Engineer: The target is dehydrogenase OXI1 from the Colletotrichum destructivum species complex: MSSHNPSSLRGKVAIVTGGSRGIGAAIAVELAMRGANVTVTYVSETSESLAAEVVERIGNMDNEARATAMRADVSSIEQCKKVVEATIALCGEHVDILVNNAGITSKLSVPDITPADFEQAINTNLRGPLFMAQAVIPHLRRPGRIINITSVAARSGYASASL

The starting minibinder is: FWEEIQKELKKLADAAITGDEEEFEKRLGKIKEIAKEDFEKLGADKENIEDILEFIQNAITSFLNIYYEKREEES

In silico complex, binder last:
């Protein structure tokens, strides 16, 4: 009996930002279950062990999928470029899938939102995904996909995905 | 690239708070145009550009909706 399931993503290379916990970790695991090699990023040192657990979980799937974890602050274009370069060095010459998840919901939950808070929340939640897209596109396989997560629904008390 | 986006975001935020819908849509359109031109220069395909532009719009409008919902809850 084969020790792995056939999948549509075998041999693909994916990057999942903010992939150490929550929705990001779930996406990373799902991509790996379908056979993708996955790089997850995290920003805080306290998330390092959580990221390692994701990598170990993927390694135990008994398929060809591989994973690595990398600390990166995606608000820095230089760190975004390093994530892409490291992914290519470990997994292949191209990236097939980018999942932008890091920093999407972190700042808008304050009750007294000012114009400056609104601007900062947008700035924070667009900067990382746009910088990662900039870093990835020169190395993105054709066809390749960029997926942007809009999980505002995970914020305190409200699931508001009604756009 | 990002500096241009930030300048437009400041104007967009002011328009959102003052309720100036025409200015808001103008600034949103400019942000999307800046991004489209940049990603075209980087070689992004049409489908990914369309998804990035949709993401920009959804992110901005979702935060605006959350902003008004929180104000209504506190009133």
């Amino acid at each position: 009996m084969s020790s792995h399931n056939p999948s549509s993503l075998r041999g693909k290379v994916a990057i999942v930002t903010g992939g150490s916990r929550g929705i990001g970790a779930a996406i990373a695991v799902e991509l790996a279950m379908r056979g993708a090699n996955v790089t997850v990023t995290y920003v805080s040192e306290t998330s390092e062990s959580l990221a390692a657990e994701v990598v170990e979980r993927i390694g135990n799937m008994d398929n060809e999928a591989r994973a690595t974890a990398m600390r990166a602050d995606v608000s820095s274009i230089e760190q975004c470029k390093k994530v892409v370069e490291a992914t290519i060095a470990l997994c292949g010459e191209h990236v097939d899938i980018l999942v932008n998840n890091a920093g999407i919901t972190s700042k808008l939950s304050v009750p007294d939102i000012t114009p400056a808070d609104f601007e900062q929340a947008i700035n924070t939640n667009l900067r990382g995904p746009l910088f990662m897209a900039q870093a990835v596109i020169p190395h993105l396989r054709r066809p390749g996909r960029i997926i942007n997560i809009t999980s505002v629904a995970a914020r305190s008390g409200y699931a508001s995905a009604s756009l | 690239f990002w500096e241009e986006i930030q300048k437009e975001l400041k104007k967009l935020a002011d328009a959102a708070i003052t309720g100036d819908e025409e200015e808001f849509e103008k600034r949103l359109g400019k942000i999307k145009e800046i991004a489209k031109e940049d990603f075209e220069k980087l070689g992004a395909d049409k489908e990914n550009i369309e998804d990035i532009l949709e993401f920009i719009q959804n992110a901005i409008t979702s935060f605006l909706n959350i902003y008004y919902e929180k104000r209504e809850e506190e009133s």

Where do they meet?

Analyst: The binder covers a largely hydrophobic helical surface, including target F118, I122, L126 and L130, and reaches strand residues R145 and N148. Residues numbered above 100 are the target's; the others we discuss are the binder's. All structures and binding effects are computed, with no experimental test.

Engineer: What does Q6E+D45E do?

Analyst: Computed binding is about the same, so the start remains the baseline. Position 6 stays marginal, while loop residue E45 gains contact with R142.

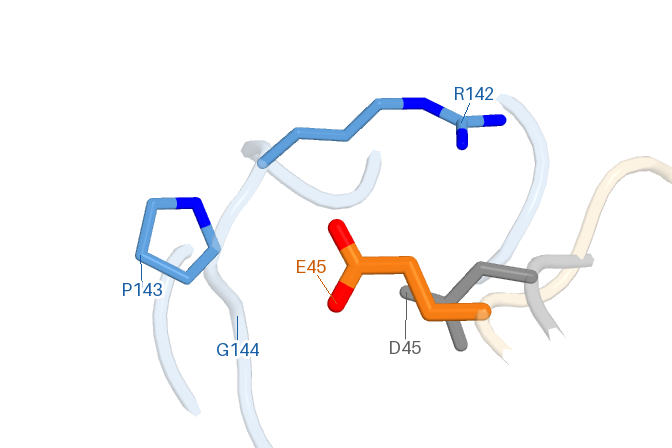
D45E near target R142 and G144, with the old side chain gray, the new one orange and target residues blue. The close-ups each come from a single predicted structure, whose polar contacts are dashed; a bond that most other predictions lack is treated as absent in the text.

Engineer: And F1W+W2F+F63L+K70S?

Analyst: Predicted affinity increases, making this the baseline. W1 takes over the L126, R127, L130 and F131 patch from position 2. L63 retains L108, A121 and I122, and S70 still meets S109. Relocating the large indole may help, but no change is isolated.

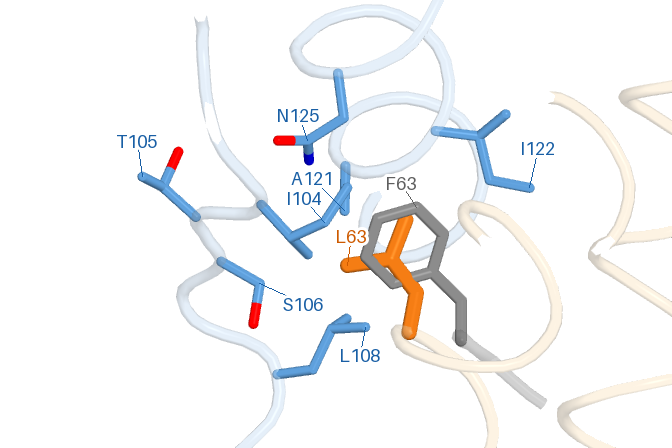
F63L beside target L108, A121 and I122.

Engineer: What about Q6E+A13V?

Analyst: The calculation shows no clear preference, so the baseline stays. E6 trades a hydrogen bond with N123 for a salt bridge with R127. V13 keeps F118 and E119 but loses P115.

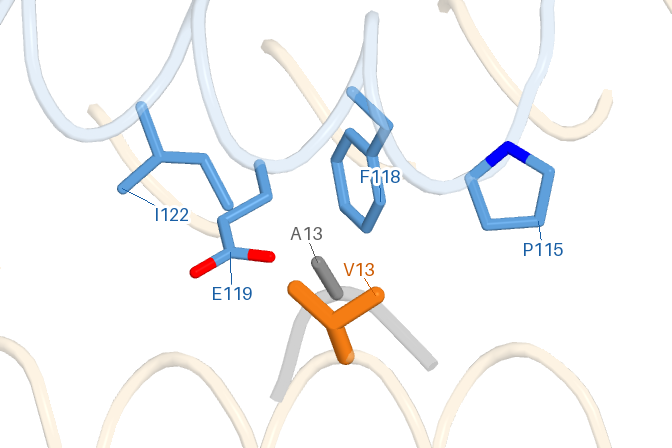
A13V near target P115, F118 and E119.

Engineer: And A13V+D38K+D45E?

Analyst: This design is favored and becomes the baseline. K38 rests against Q134, where aspartate had no stable contact, E45 reaches R142, and F2 settles onto L126, R127 and L130. Since the other changes appeared in neutral designs, D38K plausibly contributes, though the combination may matter.

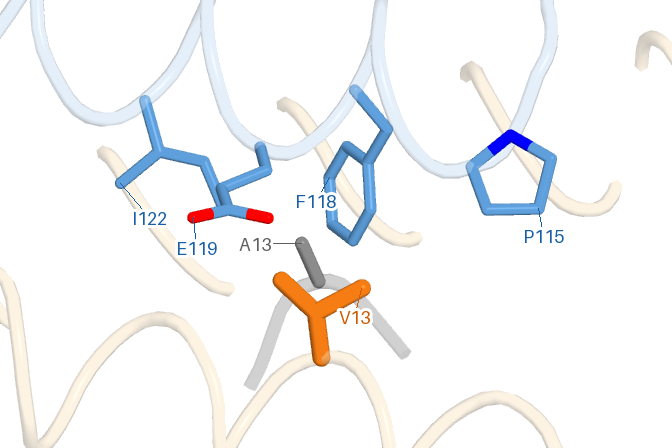
A13V beside target F118, E119 and I122.

Engineer: How does V13F+G43D+A44H fare?

Analyst: Computed binding goes down sharply. F13 exchanges E119 for P115. In the binder's loop, D43 replaces glycine's backbone hydrogen bond to R142 with a salt bridge, and H44 loses I137. That loop may need small residues.

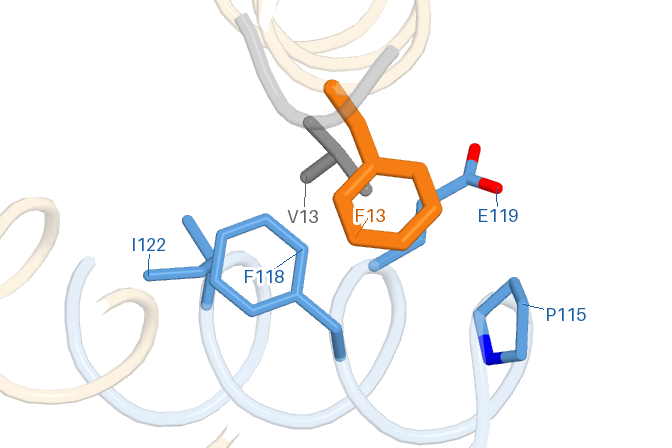
V13F near target P115, F118 and E119.

Engineer: What happens with F2L+R71E?

Analyst: Predicted affinity decreases greatly. F2 spans L126, R127, L130 and F131, whereas leucine reaches only F131. E71 loses just a glancing contact with I113, so the missing ring is the likelier cause.

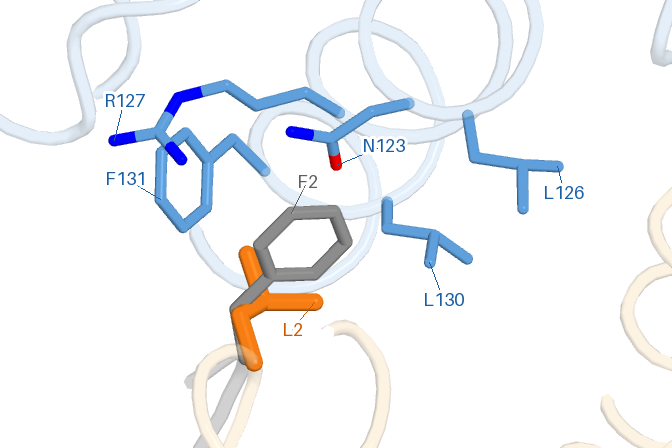
F2L beside target L126, R127, L130 and F131.

Engineer: And F39W+I56K+I60A?

Analyst: The calculation strongly disfavors it and cannot place the binder reliably, so the new contacts are unknown. In the baseline, F39 and I56 both meet L130. A larger ring and a charge may fit that hydrophobic patch poorly, while A60 removes nonpolar bulk nearby.

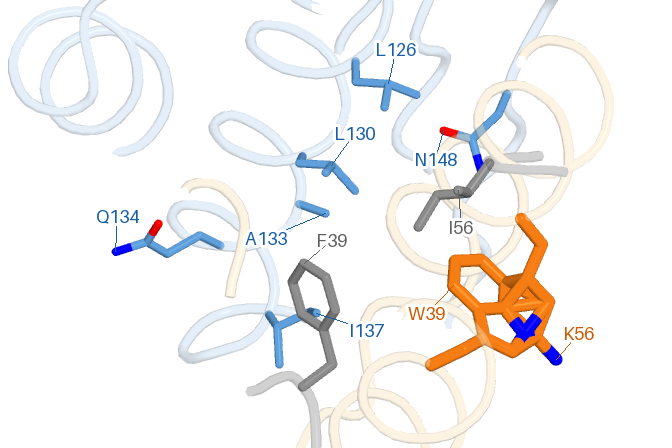
F39W+I56K laid onto the baseline pose, near target L126, L130 and I137.

Engineer: What about S62T+L64H+E69A?

Analyst: Computed binding holds level, and the baseline stands. T62 gains V152, H64 keeps leucine's contact with F118, and A69 gives up a salt bridge to R155. Gains and losses may cancel.

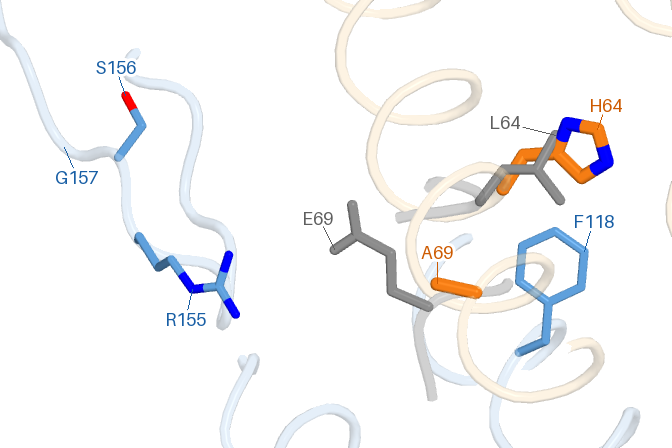
L64H+E69A with target F118 and R155.

Engineer: And L9V+F55T+Y67L+E69L?

Analyst: Predicted affinity decreases. T55 hydrogen-bonds to N148 but loses the ring's contacts with L126 and T150. L67 loses I113, L69 loses the R155 salt bridge, and V9 swaps N123 for E119. Reduced aromatic coverage from the third helix may be the cost.

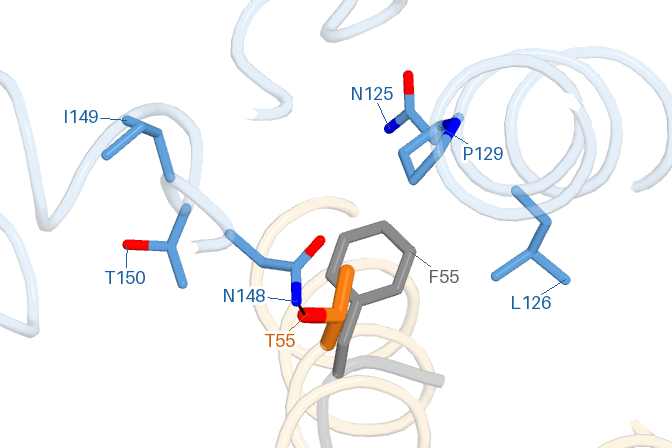
F55T near target L126, P129, N148 and T150.

Engineer: What does A44V+S62T do?

Analyst: It is heavily disfavored by the calculation. V44 still meets I137 and T62 gains V152, but F39 loses I137 and K38 loses Q134. S62T was tolerated earlier, suggesting that branched valine disturbs the neighboring second helix.

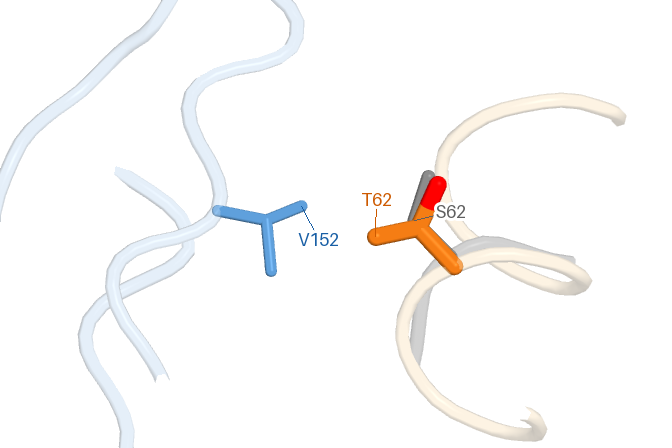
S62T beside target V152.

Engineer: How about L9T+A59T?

Analyst: Computed binding goes up, giving a new baseline. T9 keeps I122 and releases N123, which F2 now reaches. T59 sits against L126, which alanine only grazed, and I56 joins it there. Fuller packing around L126 may explain the gain, though either change could contribute.

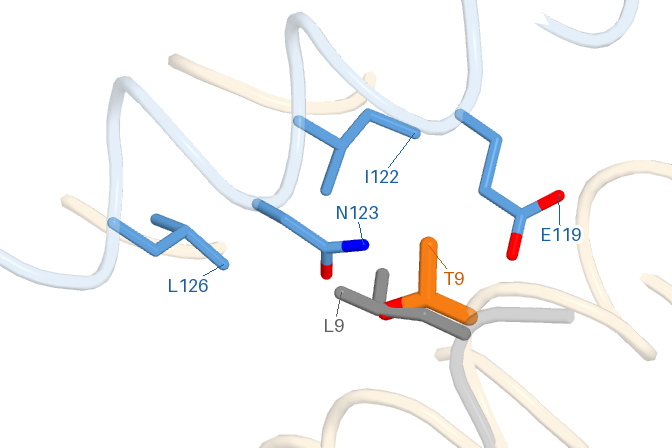
L9T near target I122, N123 and L126.

Engineer: And L42E+E73D?

Analyst: Predicted affinity is essentially unchanged, so neither is kept. E42 only brushes Q134, where leucine made firmer contact, and position 73 remains peripheral near V110.

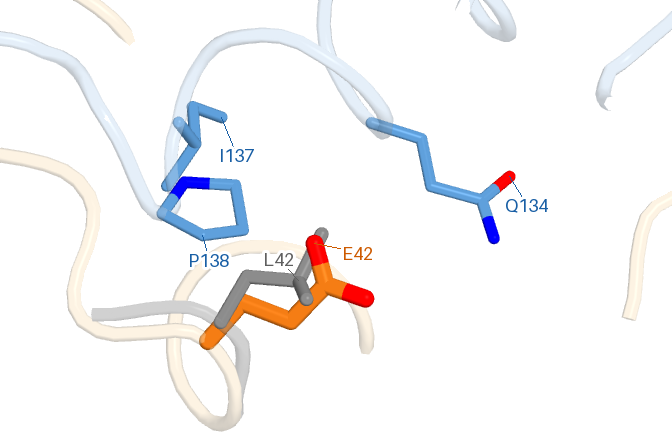
L42E beside target Q134 and I137.

Engineer: What about A44N+F55Y+Y67F+S70F?

Analyst: Computed binding drops steeply. Y55 gains a hydrogen bond to the N125 backbone, but F67 loses I113 and F70 cannot make serine's hydrogen bond to that residue's backbone. N44 retains I137, yet the binder shifts and G43 loses its bond to R142. The blame cannot be apportioned.

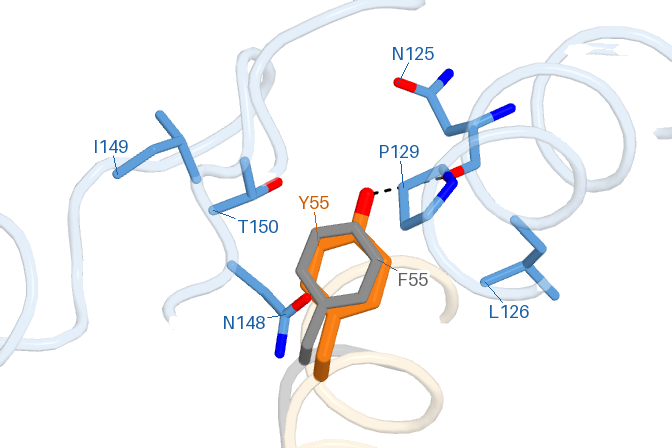
F55Y near target N125, P129 and N148.

Engineer: And W1F+F2S?

Analyst: The calculation disfavors this design. F1 keeps L130 but lacks the indole NH that can hydrogen-bond to Q134. S2 retains only F131 from the broad patch under F2. Both losses may matter.

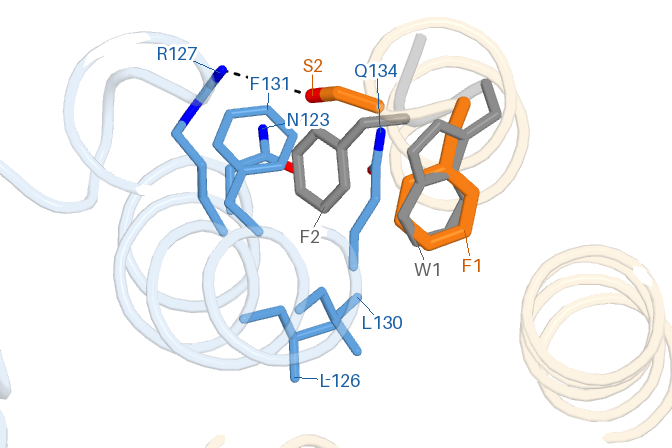
W1F+F2S beside target L130, F131 and Q134.

Engineer: How does F39L+I60L+E73D fare?

Analyst: There is a large decrease in predicted affinity. F39 lies against L130, A133, Q134 and I137, while leucine merely skims A133 and I137. L60 adds L126 and D73 was tolerated before, which points toward the lost ring.

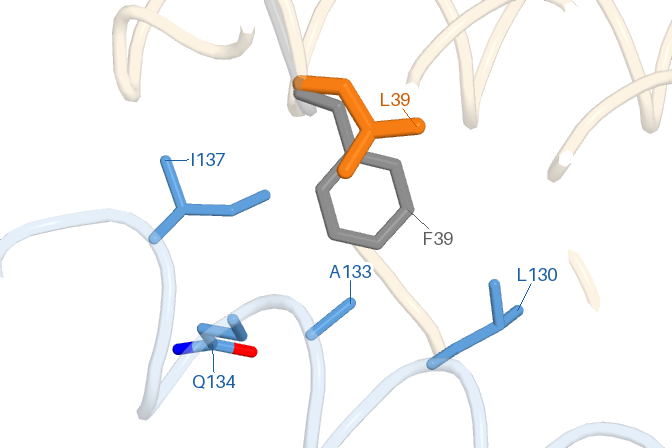
F39L near target L130, A133, Q134 and I137.

Engineer: What about T18A+D51S+S62T+E74H?

Analyst: Computed binding hardly moves, and the baseline stays. S51 replaces the R145 salt bridge with hydrogen bonds to N148 and the I146 backbone, perhaps an even trade. H74 meets P111 and removes a negative charge near D112. Positions 18 and 62 make little or no contact.

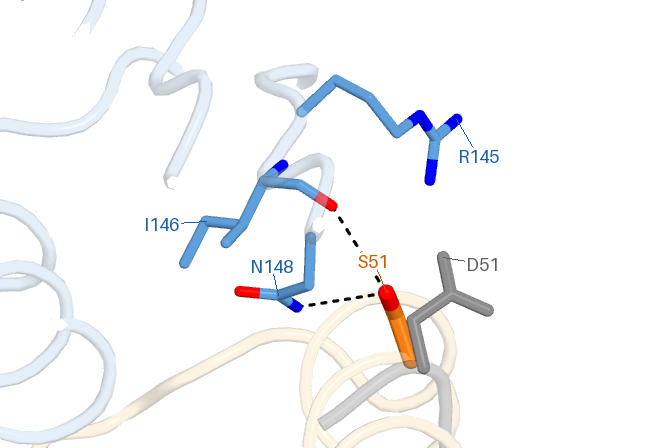
D51S beside target R145, I146 and N148.

Engineer: And F2V+L42W+I60L+Y67G?

Analyst: It is strongly disfavored by the calculation. V2 reaches only F131, and G67 abandons I113, P115 and F118; glycine may also weaken the helix. W42 keeps Q134 and L60 moves from I122 to L126, evidently without compensating.

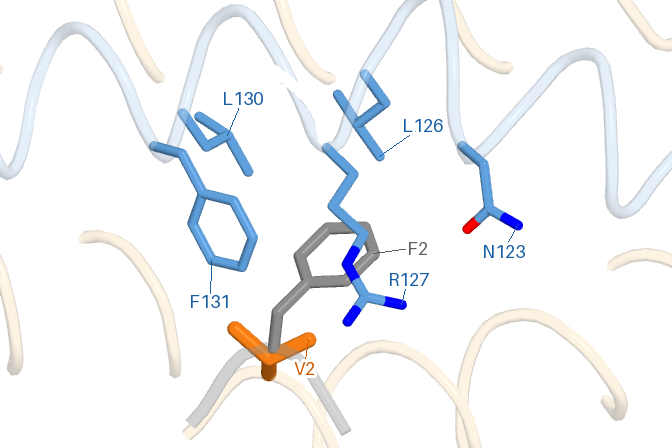
F2V near target N123, L126, R127, L130 and F131.

Engineer: Which design is best overall?

Analyst: The one carrying F1W+W2F+L9T+A13V+D38K+D45E+A59T+F63L+K70S, with a confidently modeled interface and predicted affinity far above the start: WFEEIQKETKKLVDAAITGDEEEFEKRLGKIKEIAKEKFEKLGAEKENIEDILEFIQNTITSLLNIYYESREEES

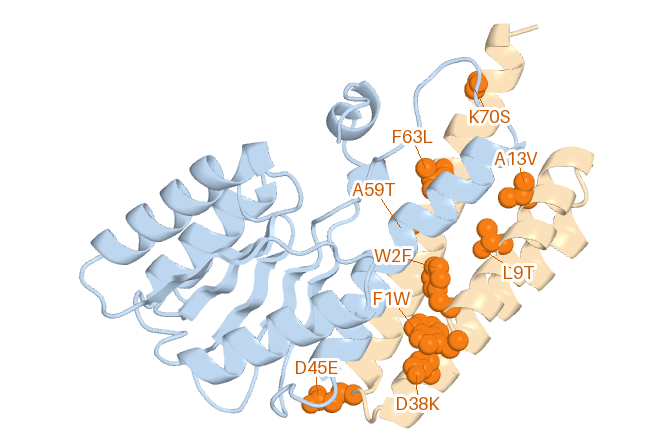
The final complex, with the target pale blue, the binder pale orange and changed side chains as orange spheres.

Engineer: What does this target want from a binder?

Analyst: The predictions favor broad nonpolar coverage of its helices, although changes made in groups leave individual roles inferred. Aromatic W1, F2 and F39 surround L130, F55 covers P129, and Y67 joins V13 and L63 around F118. Threonines at 9 and 59 suit I122 and L126, with hydrophobic I56 alongside.

At the polar rim, the favored design places K38 against Q134, acidic residues at 47 and 51 by R145, and N48 and S70 in hydrogen bonds with the target backbone. Serine also appears tolerated at 51. The predictions argue against removing the rings at 2, 39, 55 or 67, putting charge at 56, or enlarging G43 and A44.